# Mutations in a minibinder against a thioesterase-like protein

The target is the fluoroacetyl-CoA-specific thioesterase-like domain-containing protein.

Target sequence: MLETGIKGKDTVKVVSENTAAAVGSGTLLVFATPAMIALMEKTACNSVMPFLEEGCGTVGTMLNVKHMAATPVGMTVTCESELIETDGRRLVFKVTASDEAGVIGEGTHERFIVNNEKFQNKADQKGK

Starting binder sequence: GRKARLRARFARLMERIRKKAEAAKDPKFDFASLAGQLARLLERFSGDPDRMERRVRRLERWFETHLKPYLEEVAAQ

The two are predicted to dock like this:
Amino acid sequence: MLETGIKGKDTVKVVSENTAAAVGSGTLLVFATPAMIALMEKTACNSVMPFLEEGCGTVGTMLNVKHMAATPVGMTVTCESELIETDGRRLVFKVTASDEAGVIGEGTHERFIVNNEKFQNKADQKGK
Amino acid sequence: GRKARLRARFARLMERIRKKAEAAKDPKFDFASLAGQLARLLERFSGDPDRMERRVRRLERWFETHLKPYLEEVAAQ
């Protein structure tokens, strides 16, 4: 059973490897939008992990986010998440990313609770 | 008994988290809310010491692999 209000927080340093130029999502040496999204997913996923039953995890199913400001190499990006809605195994998070100068992105993220082994086995069967 | 030892083990984990949170000085980290939610979760298994122990072990691993590194990184800023 998960209660709404569960919060998560995580950080990443902007380095050459997670810039738009490096990951191919753009041409500039700024924090990549895909990297911000990865941080948002990681933050939300980890925030609920201690509350899940053994053998369970979550999988991402939707992101509706805006990346509103650029962050150069050398700065730190912090993501905060909050579980704002639950419906059975469906989880909805509010996610916000900030650097030292302020908010750089925000939106919502949905995840589904799954049994890890069953979900992995089903995914593997698709490759047959 | 065994349940009392498991509750003591859980309490020690909460104290470790509290100390790391204090050192990090993150004003947005709500230790009391986290501790309350985890305590309610643990009580759901109070009738089954094996499940209770597996939950405490899972919480300890989660702290070591996620929360502790995060709080230590914040504290270093």

All structures and binding effects described here are computed predictions, and none has been measured.

## R55M and Y70H

The starting binder serves as the first reference. On its third helix, R55 hydrogen-bonds to the target backbone at P50 and L52, while Y70 rests against target K9, D10 and T11. With R55M and Y70H, the binder underperforms in silico, and neither mutation is kept. No reliable complex emerges. Methionine cannot donate arginine's hydrogen bonds and histidine offers a smaller ring, so either could be responsible.

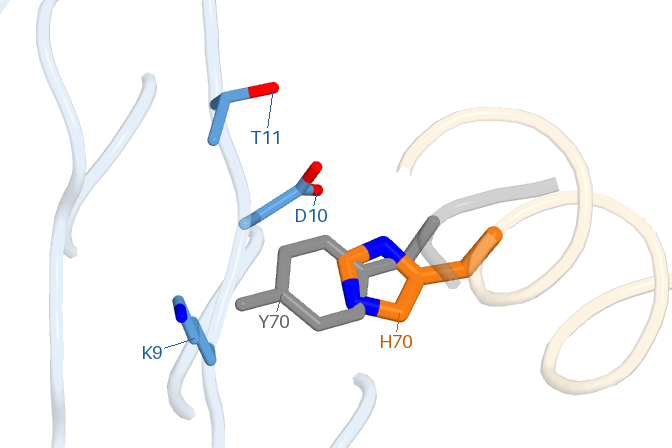
Y70H beside target K9, D10 and T11, with the old side chain gray, the new one orange and target residues blue. Here and below, any dashes link polar atoms that lie close in one sampled model; only those that persist from model to model count as bonds in the text.

## G36R and W62F

Binder G36, in helix 2, has no lasting target contact, whereas W62, in helix 3, hydrogen-bonds to the backbone of target N46 and covers M49 and P50. Combining G36R with W62F gives a predicted loss, so the reference stands. The mutant's placement is uncertain. Phenylalanine lacks the indole NH, a plausible cost, although added bulk at position 36 may also matter.

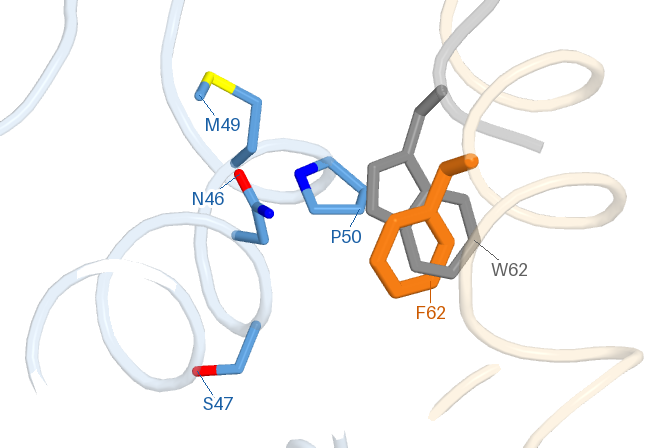
W62F with target N46, S47, M49 and P50.

## H66Q

H66Q replaces a helix 3 histidine that both touches and hydrogen-bonds to target N46. The mutant underperforms in silico and is set aside. It cannot be placed on the target with confidence. Since glutamine can also form hydrogen bonds, the result suggests that the ring's shape matters alongside its polarity.

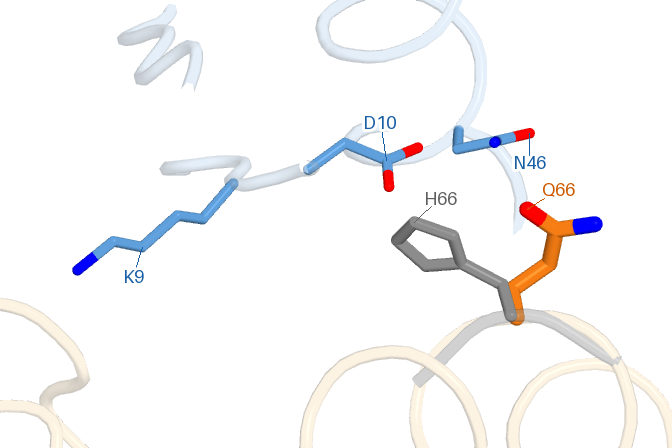
H66Q overlaid on the reference pose, with target K9, D10 and N46.

## L38F and R54K

Binder L38, in helix 2, lies against target F51, and R54, in helix 3, forms a salt bridge with target E54. L38F with R54K leaves predicted binding about level, and the reference is retained. The new ring reaches target P50 as well as F51, while the lysine only grazes E54. The effects may cancel, or both may be small.

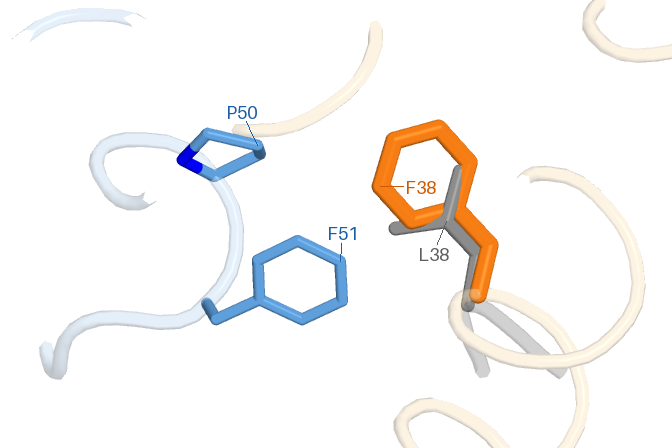
L38F with target P50 and F51.

## Q37R and L59M

In helix 2, binder Q37 touches target F51; in helix 3, L59 touches target P50. Q37R with L59M produces a large predicted gain and becomes the reference.

R37 forms a salt bridge with target E3, hydrogen-bonds to the T4 backbone and lies along G5, I6 and F51. Binder M59 scarcely reaches target P50. Elsewhere, binder L38 and E73 pick up contacts with target P50 and T11, respectively, and binder R55 pairs with target E53. Arginine's long stem and charged tip appear well suited to this mixed nonpolar and acidic patch, though this mutant does not separate the two mutations.

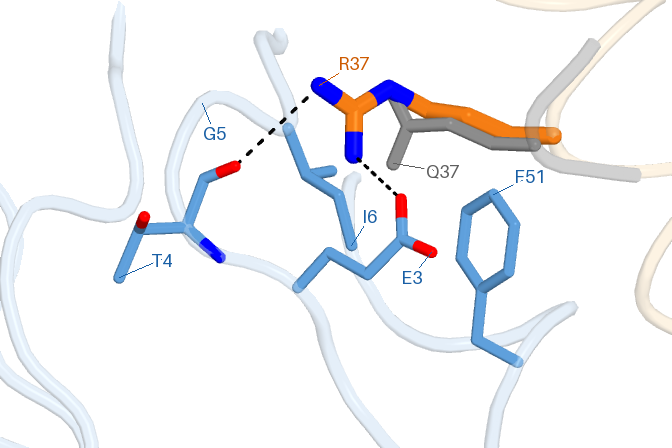
Q37R with target E3, T4, G5, I6 and F51.

## R37E and R61K

R37E reverses the charge facing target E3, and R61K alters a helix 3 arginine paired with target E54. The predicted loss is large, and both are dropped. Binder E37 retains only the contact with target F51, and K61 has no stable partner. Binder R44 now bonds to target E3 and the M1 backbone, evidently without compensating. The lost salt bridges and an acid near target E3 are likely costs.

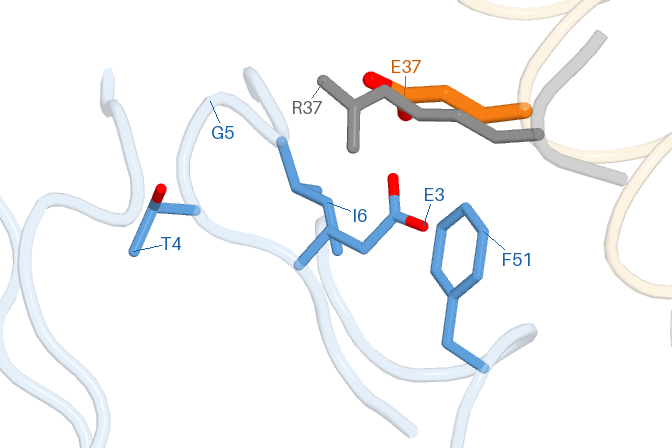
R37E with target E3, T4, G5, I6 and F51.

## D26Y

D26, in a binder loop, forms a salt bridge with K9 on a target strand. The D26Y mutant underperforms heavily in silico and is not kept. Tyrosine still touches and hydrogen-bonds to target K9, but carries no charge. The binder also loses the links from K28 to target E80, R44 to target M1 and R55 to the target P50 backbone. Charge pairing probably helps seat this loop in a way that neutral contact cannot.

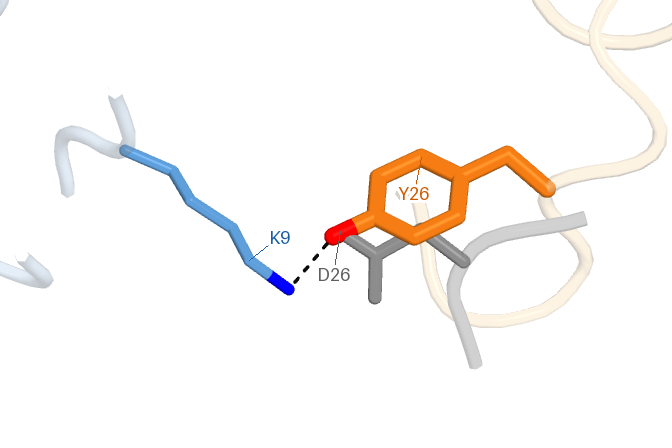
D26Y with target K9.

## E73R

Near the end of helix 3, binder E73 rests against target T11. E73R outperforms the reference in silico and replaces it. The arginine forms a salt bridge with target D10 and a hydrogen bond to T11, which apparently outweigh its proximity to the positive target K42. Farther away, binder R58 gains a bond to the target E53 backbone, while binder R44 releases target M1 and R55 loses its bond to target P50.

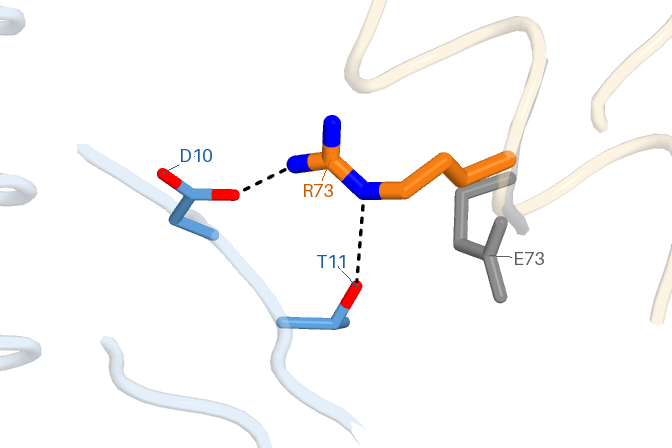
E73R with target D10 and T11.

## M59K and W62F

Binder M59 sits at the margin of target P50, and W62 spans target N46, M49 and P50. Introducing M59K and W62F brings a large predicted loss, leaving the reference in place. The model settles on no dependable arrangement. Both mutants containing W62F have lost ground, which casts suspicion on it, but a charge beside the nonpolar patch could also be costly.

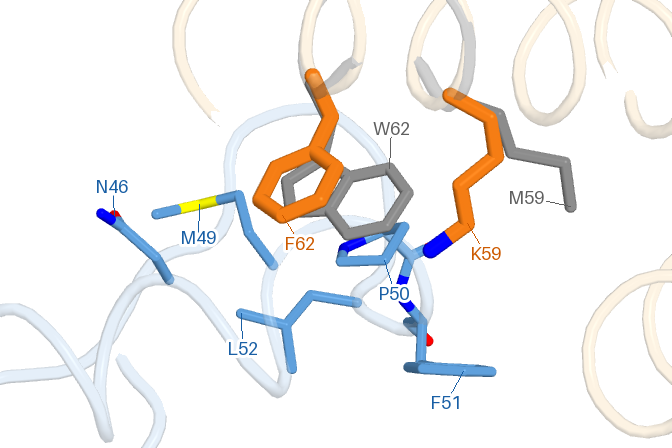
W62F and M59K overlaid on the reference pose, with target N46, M49, P50, F51 and L52.

## R2L

R2L changes a helix 1 residue with no persistent target contact. The mutation is essentially neutral in silico and is not adopted. Leucine finds no partner either, as expected for a position away from the interface.

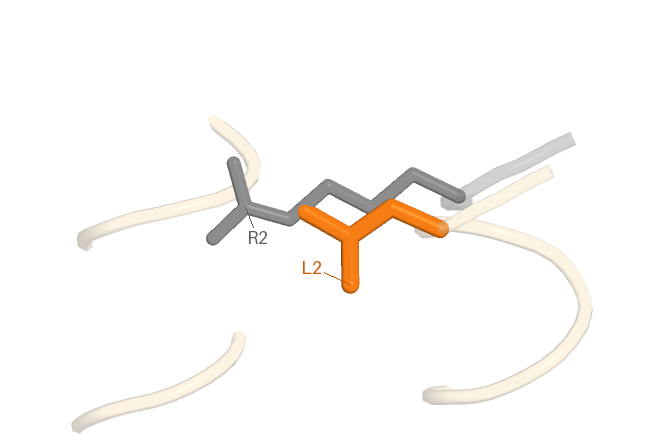
R2L, with no target residue near enough to draw.

## H66N and R73M

Binder H66 engages target N46, and binder R73 bonds to target D10 and T11. With H66N and R73M, the design underperforms by a wide margin in silico, and neither is retained. Its binding mode is unresolved. Methionine cannot form the salt bridge, and asparagine may fail to reproduce the histidine ring's fit.

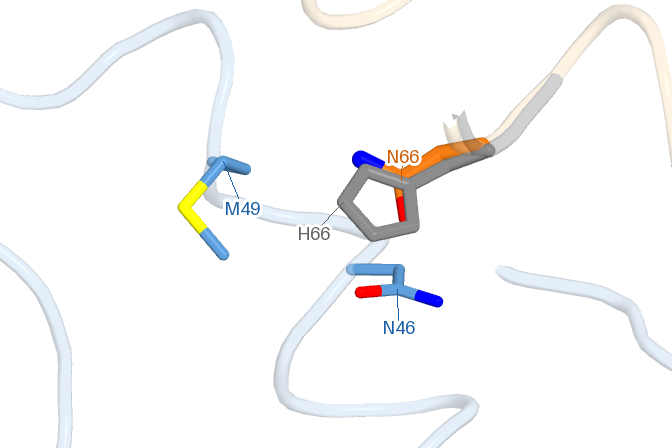
H66N overlaid on the reference pose, with target N46 and M49.

## R37T

R37T shortens the binder side chain that runs along target E3 through I6 and touches F51. A large predicted loss follows, so arginine stays. Threonine reaches only target F51, and binder R55 and R58 lose their respective bonds to the target backbone at F51 and E53. This single mutation isolates position 37 and suggests that arginine's reach, charge and hydrogen bonding add much to simple contact with the target's ring.

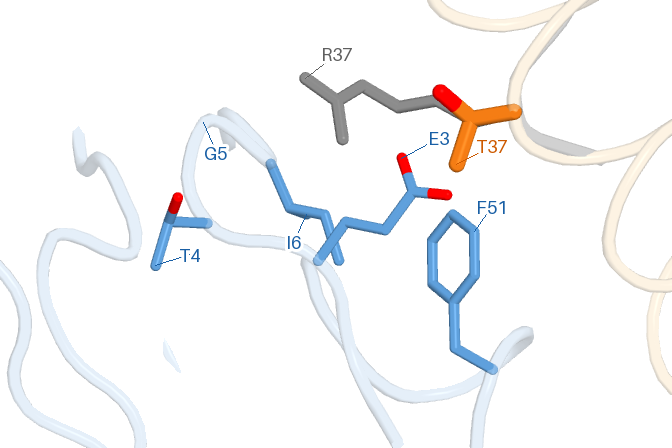
R37T with target E3, T4, G5, I6 and F51.

## R37Y and R55S

R37Y replaces the partner of target E3. R55S replaces an arginine that pairs with target E53 and bonds to the F51 and L52 backbone. The mutant underperforms severely in silico and is discarded. No trustworthy complex is available to inspect, but removing two positive charges that face acidic residues is a plausible cause.

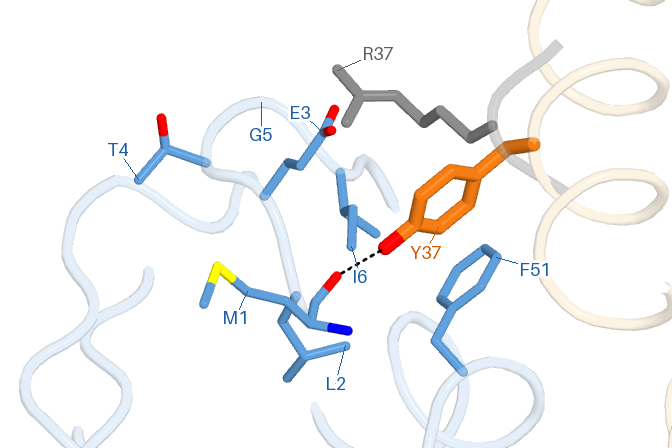
R37Y with target M1 through I6 and F51.

## W62I and H66T

One helical turn apart, binder W62 and H66 bond to target N46, with the tryptophan also covering M49 and P50. W62I with H66T incurs a large predicted loss, and the reference holds. The docking is too uncertain to assign contacts. These short, branched side chains probably cannot span the surface occupied by the rings, and isoleucine has no side-chain hydrogen-bond donor.

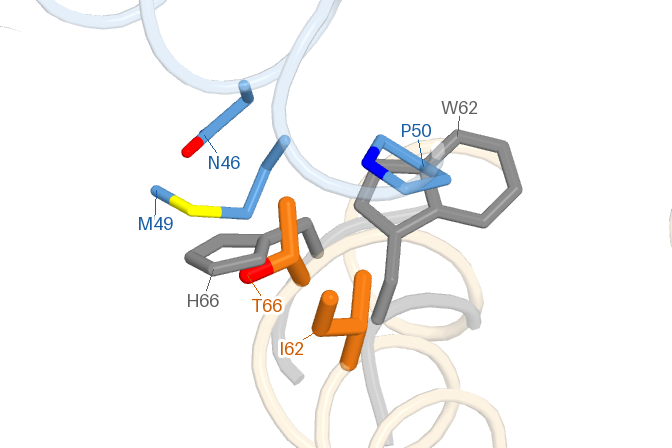
W62I and H66T with target N46, M49 and P50.

## R37I and R54K

Binder R37 links target E3 to the patch around F51, while R54 now only brushes target E54. R37I with R54K strongly underperforms in silico and is rejected. Isoleucine touches only target F51, and lysine has no regular contact. Binder R55 and R58 rearrange their contacts, and R44 regains target M1. The resemblance to R37T suggests that losing R37 is the main cost.

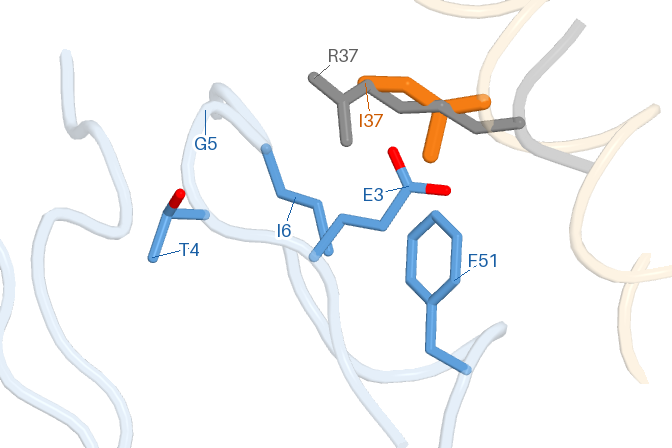
R37I with target E3, T4, G5, I6 and F51.

## R58W and Y70L

From helix 3, binder R58 hydrogen-bonds to the target backbone at M49, L52, E53 and C56, and Y70 lies over target K9 and D10. R58W with Y70L makes little predicted difference, so the reference remains. Tryptophan keeps the bond to target M49 and presses against M49 and P50, while leucine preserves the tyrosine's contacts. Binder R61 loses its salt bridge to target E54. New nonpolar packing may offset the missing polar interactions.

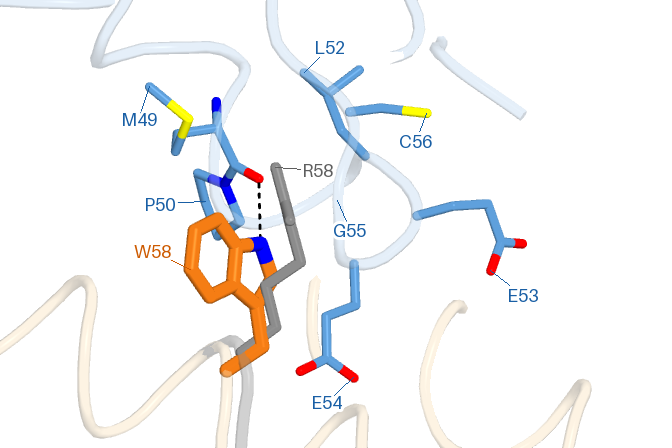
R58W with target M49, P50 and L52 through C56.

## R55K and V56I

Binder R55 engages target E53 and the backbone of F51 and L52; its helix neighbor V56 has no consistent target contact. R55K with V56I performs on a par with the reference in silico and is not carried forward. Lysine keeps only the bond to target L52, and isoleucine stays out of contact. Arginine's additional interactions here therefore seem dispensable.

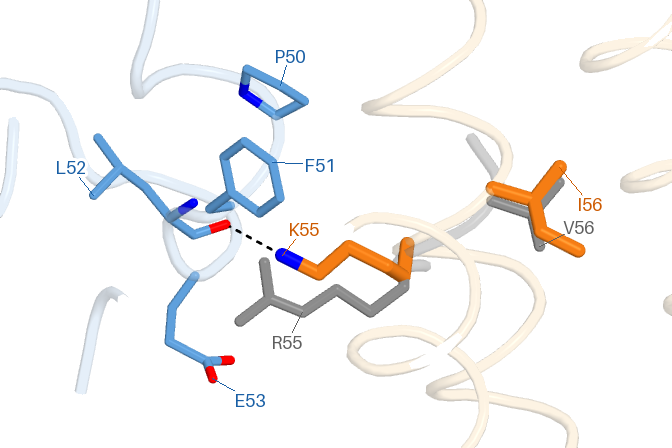
R55K and V56I with target P50, F51, L52 and E53.

## S33E and L41A

In helix 2, binder S33 has no settled partner, and L41 leans on target F51. S33E with L41A yields a large predicted gain and becomes the reference.

The glutamate only skims target G5 and K7, and the alanine still touches F51. Binder F45 now meets target E53, R55 trades its contacts with target E53 for packing against F51, and R58 gains a salt bridge to target E54. A smaller residue at position 41 may let the helices settle more favorably, and E33 may feel some attraction to target K7. The direct contacts do not explain so large a gain, and neither mutation can be credited alone.

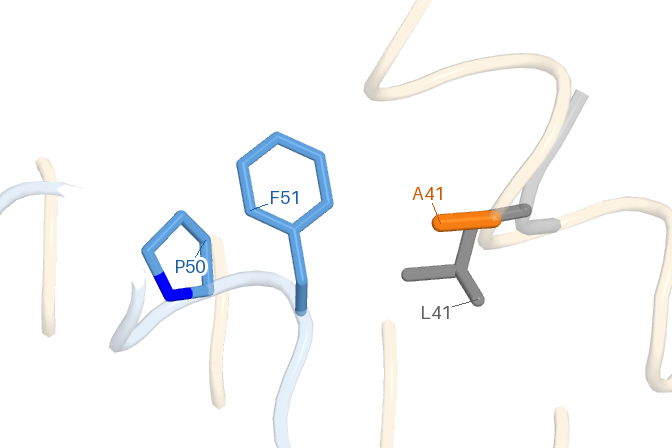
L41A with target P50 and F51.

## Q37R, L59M, E73R, S33E and L41A together

The best design of the series carries these five mutations and far outperforms the starting binder in silico.

Final binder sequence: GRKARLRARFARLMERIRKKAEAAKDPKFDFAELAGRLARALERFSGDPDRMERRVRRMERWFETHLKPYLERVAAQ

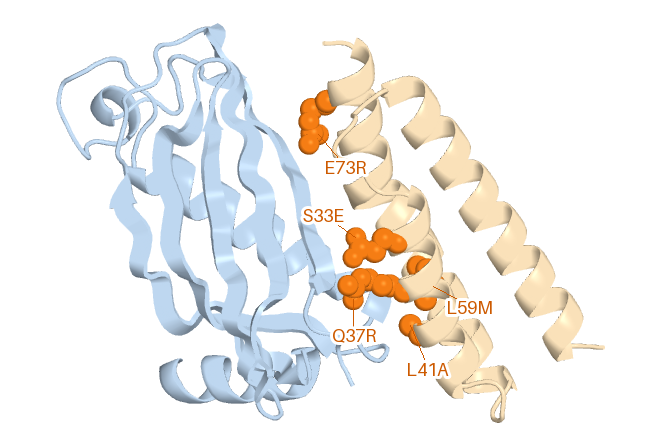
The final complex, with the target pale blue, the binder pale orange and side chains that differ from the start as orange spheres.

The predictions favor a binder that covers the target's nonpolar M49, P50 and F51 while offering positive charges to the surrounding acids. Single mutations support arginine at binder position 37, reaching target E3 and the adjoining backbone, and arginine at 73, facing target D10 and T11. They also support aspartate at 26, opposite target K9, and histidine at 66, against target N46. Tryptophan at 62, methionine at 59 and the combination of E33 with A41 rest on paired mutations only.

Other binder positions appear more tolerant, again judging from pairs: leucine or phenylalanine at 38, arginine or lysine at 54 and 55, arginine or tryptophan at 58, and tyrosine or leucine at 70. For predicted binding, the changes to avoid are a short, neutral or acidic residue at 37, loss of the negative charge at 26, an acid at 73, and smaller or non-aromatic replacements for the rings at 62 and 66.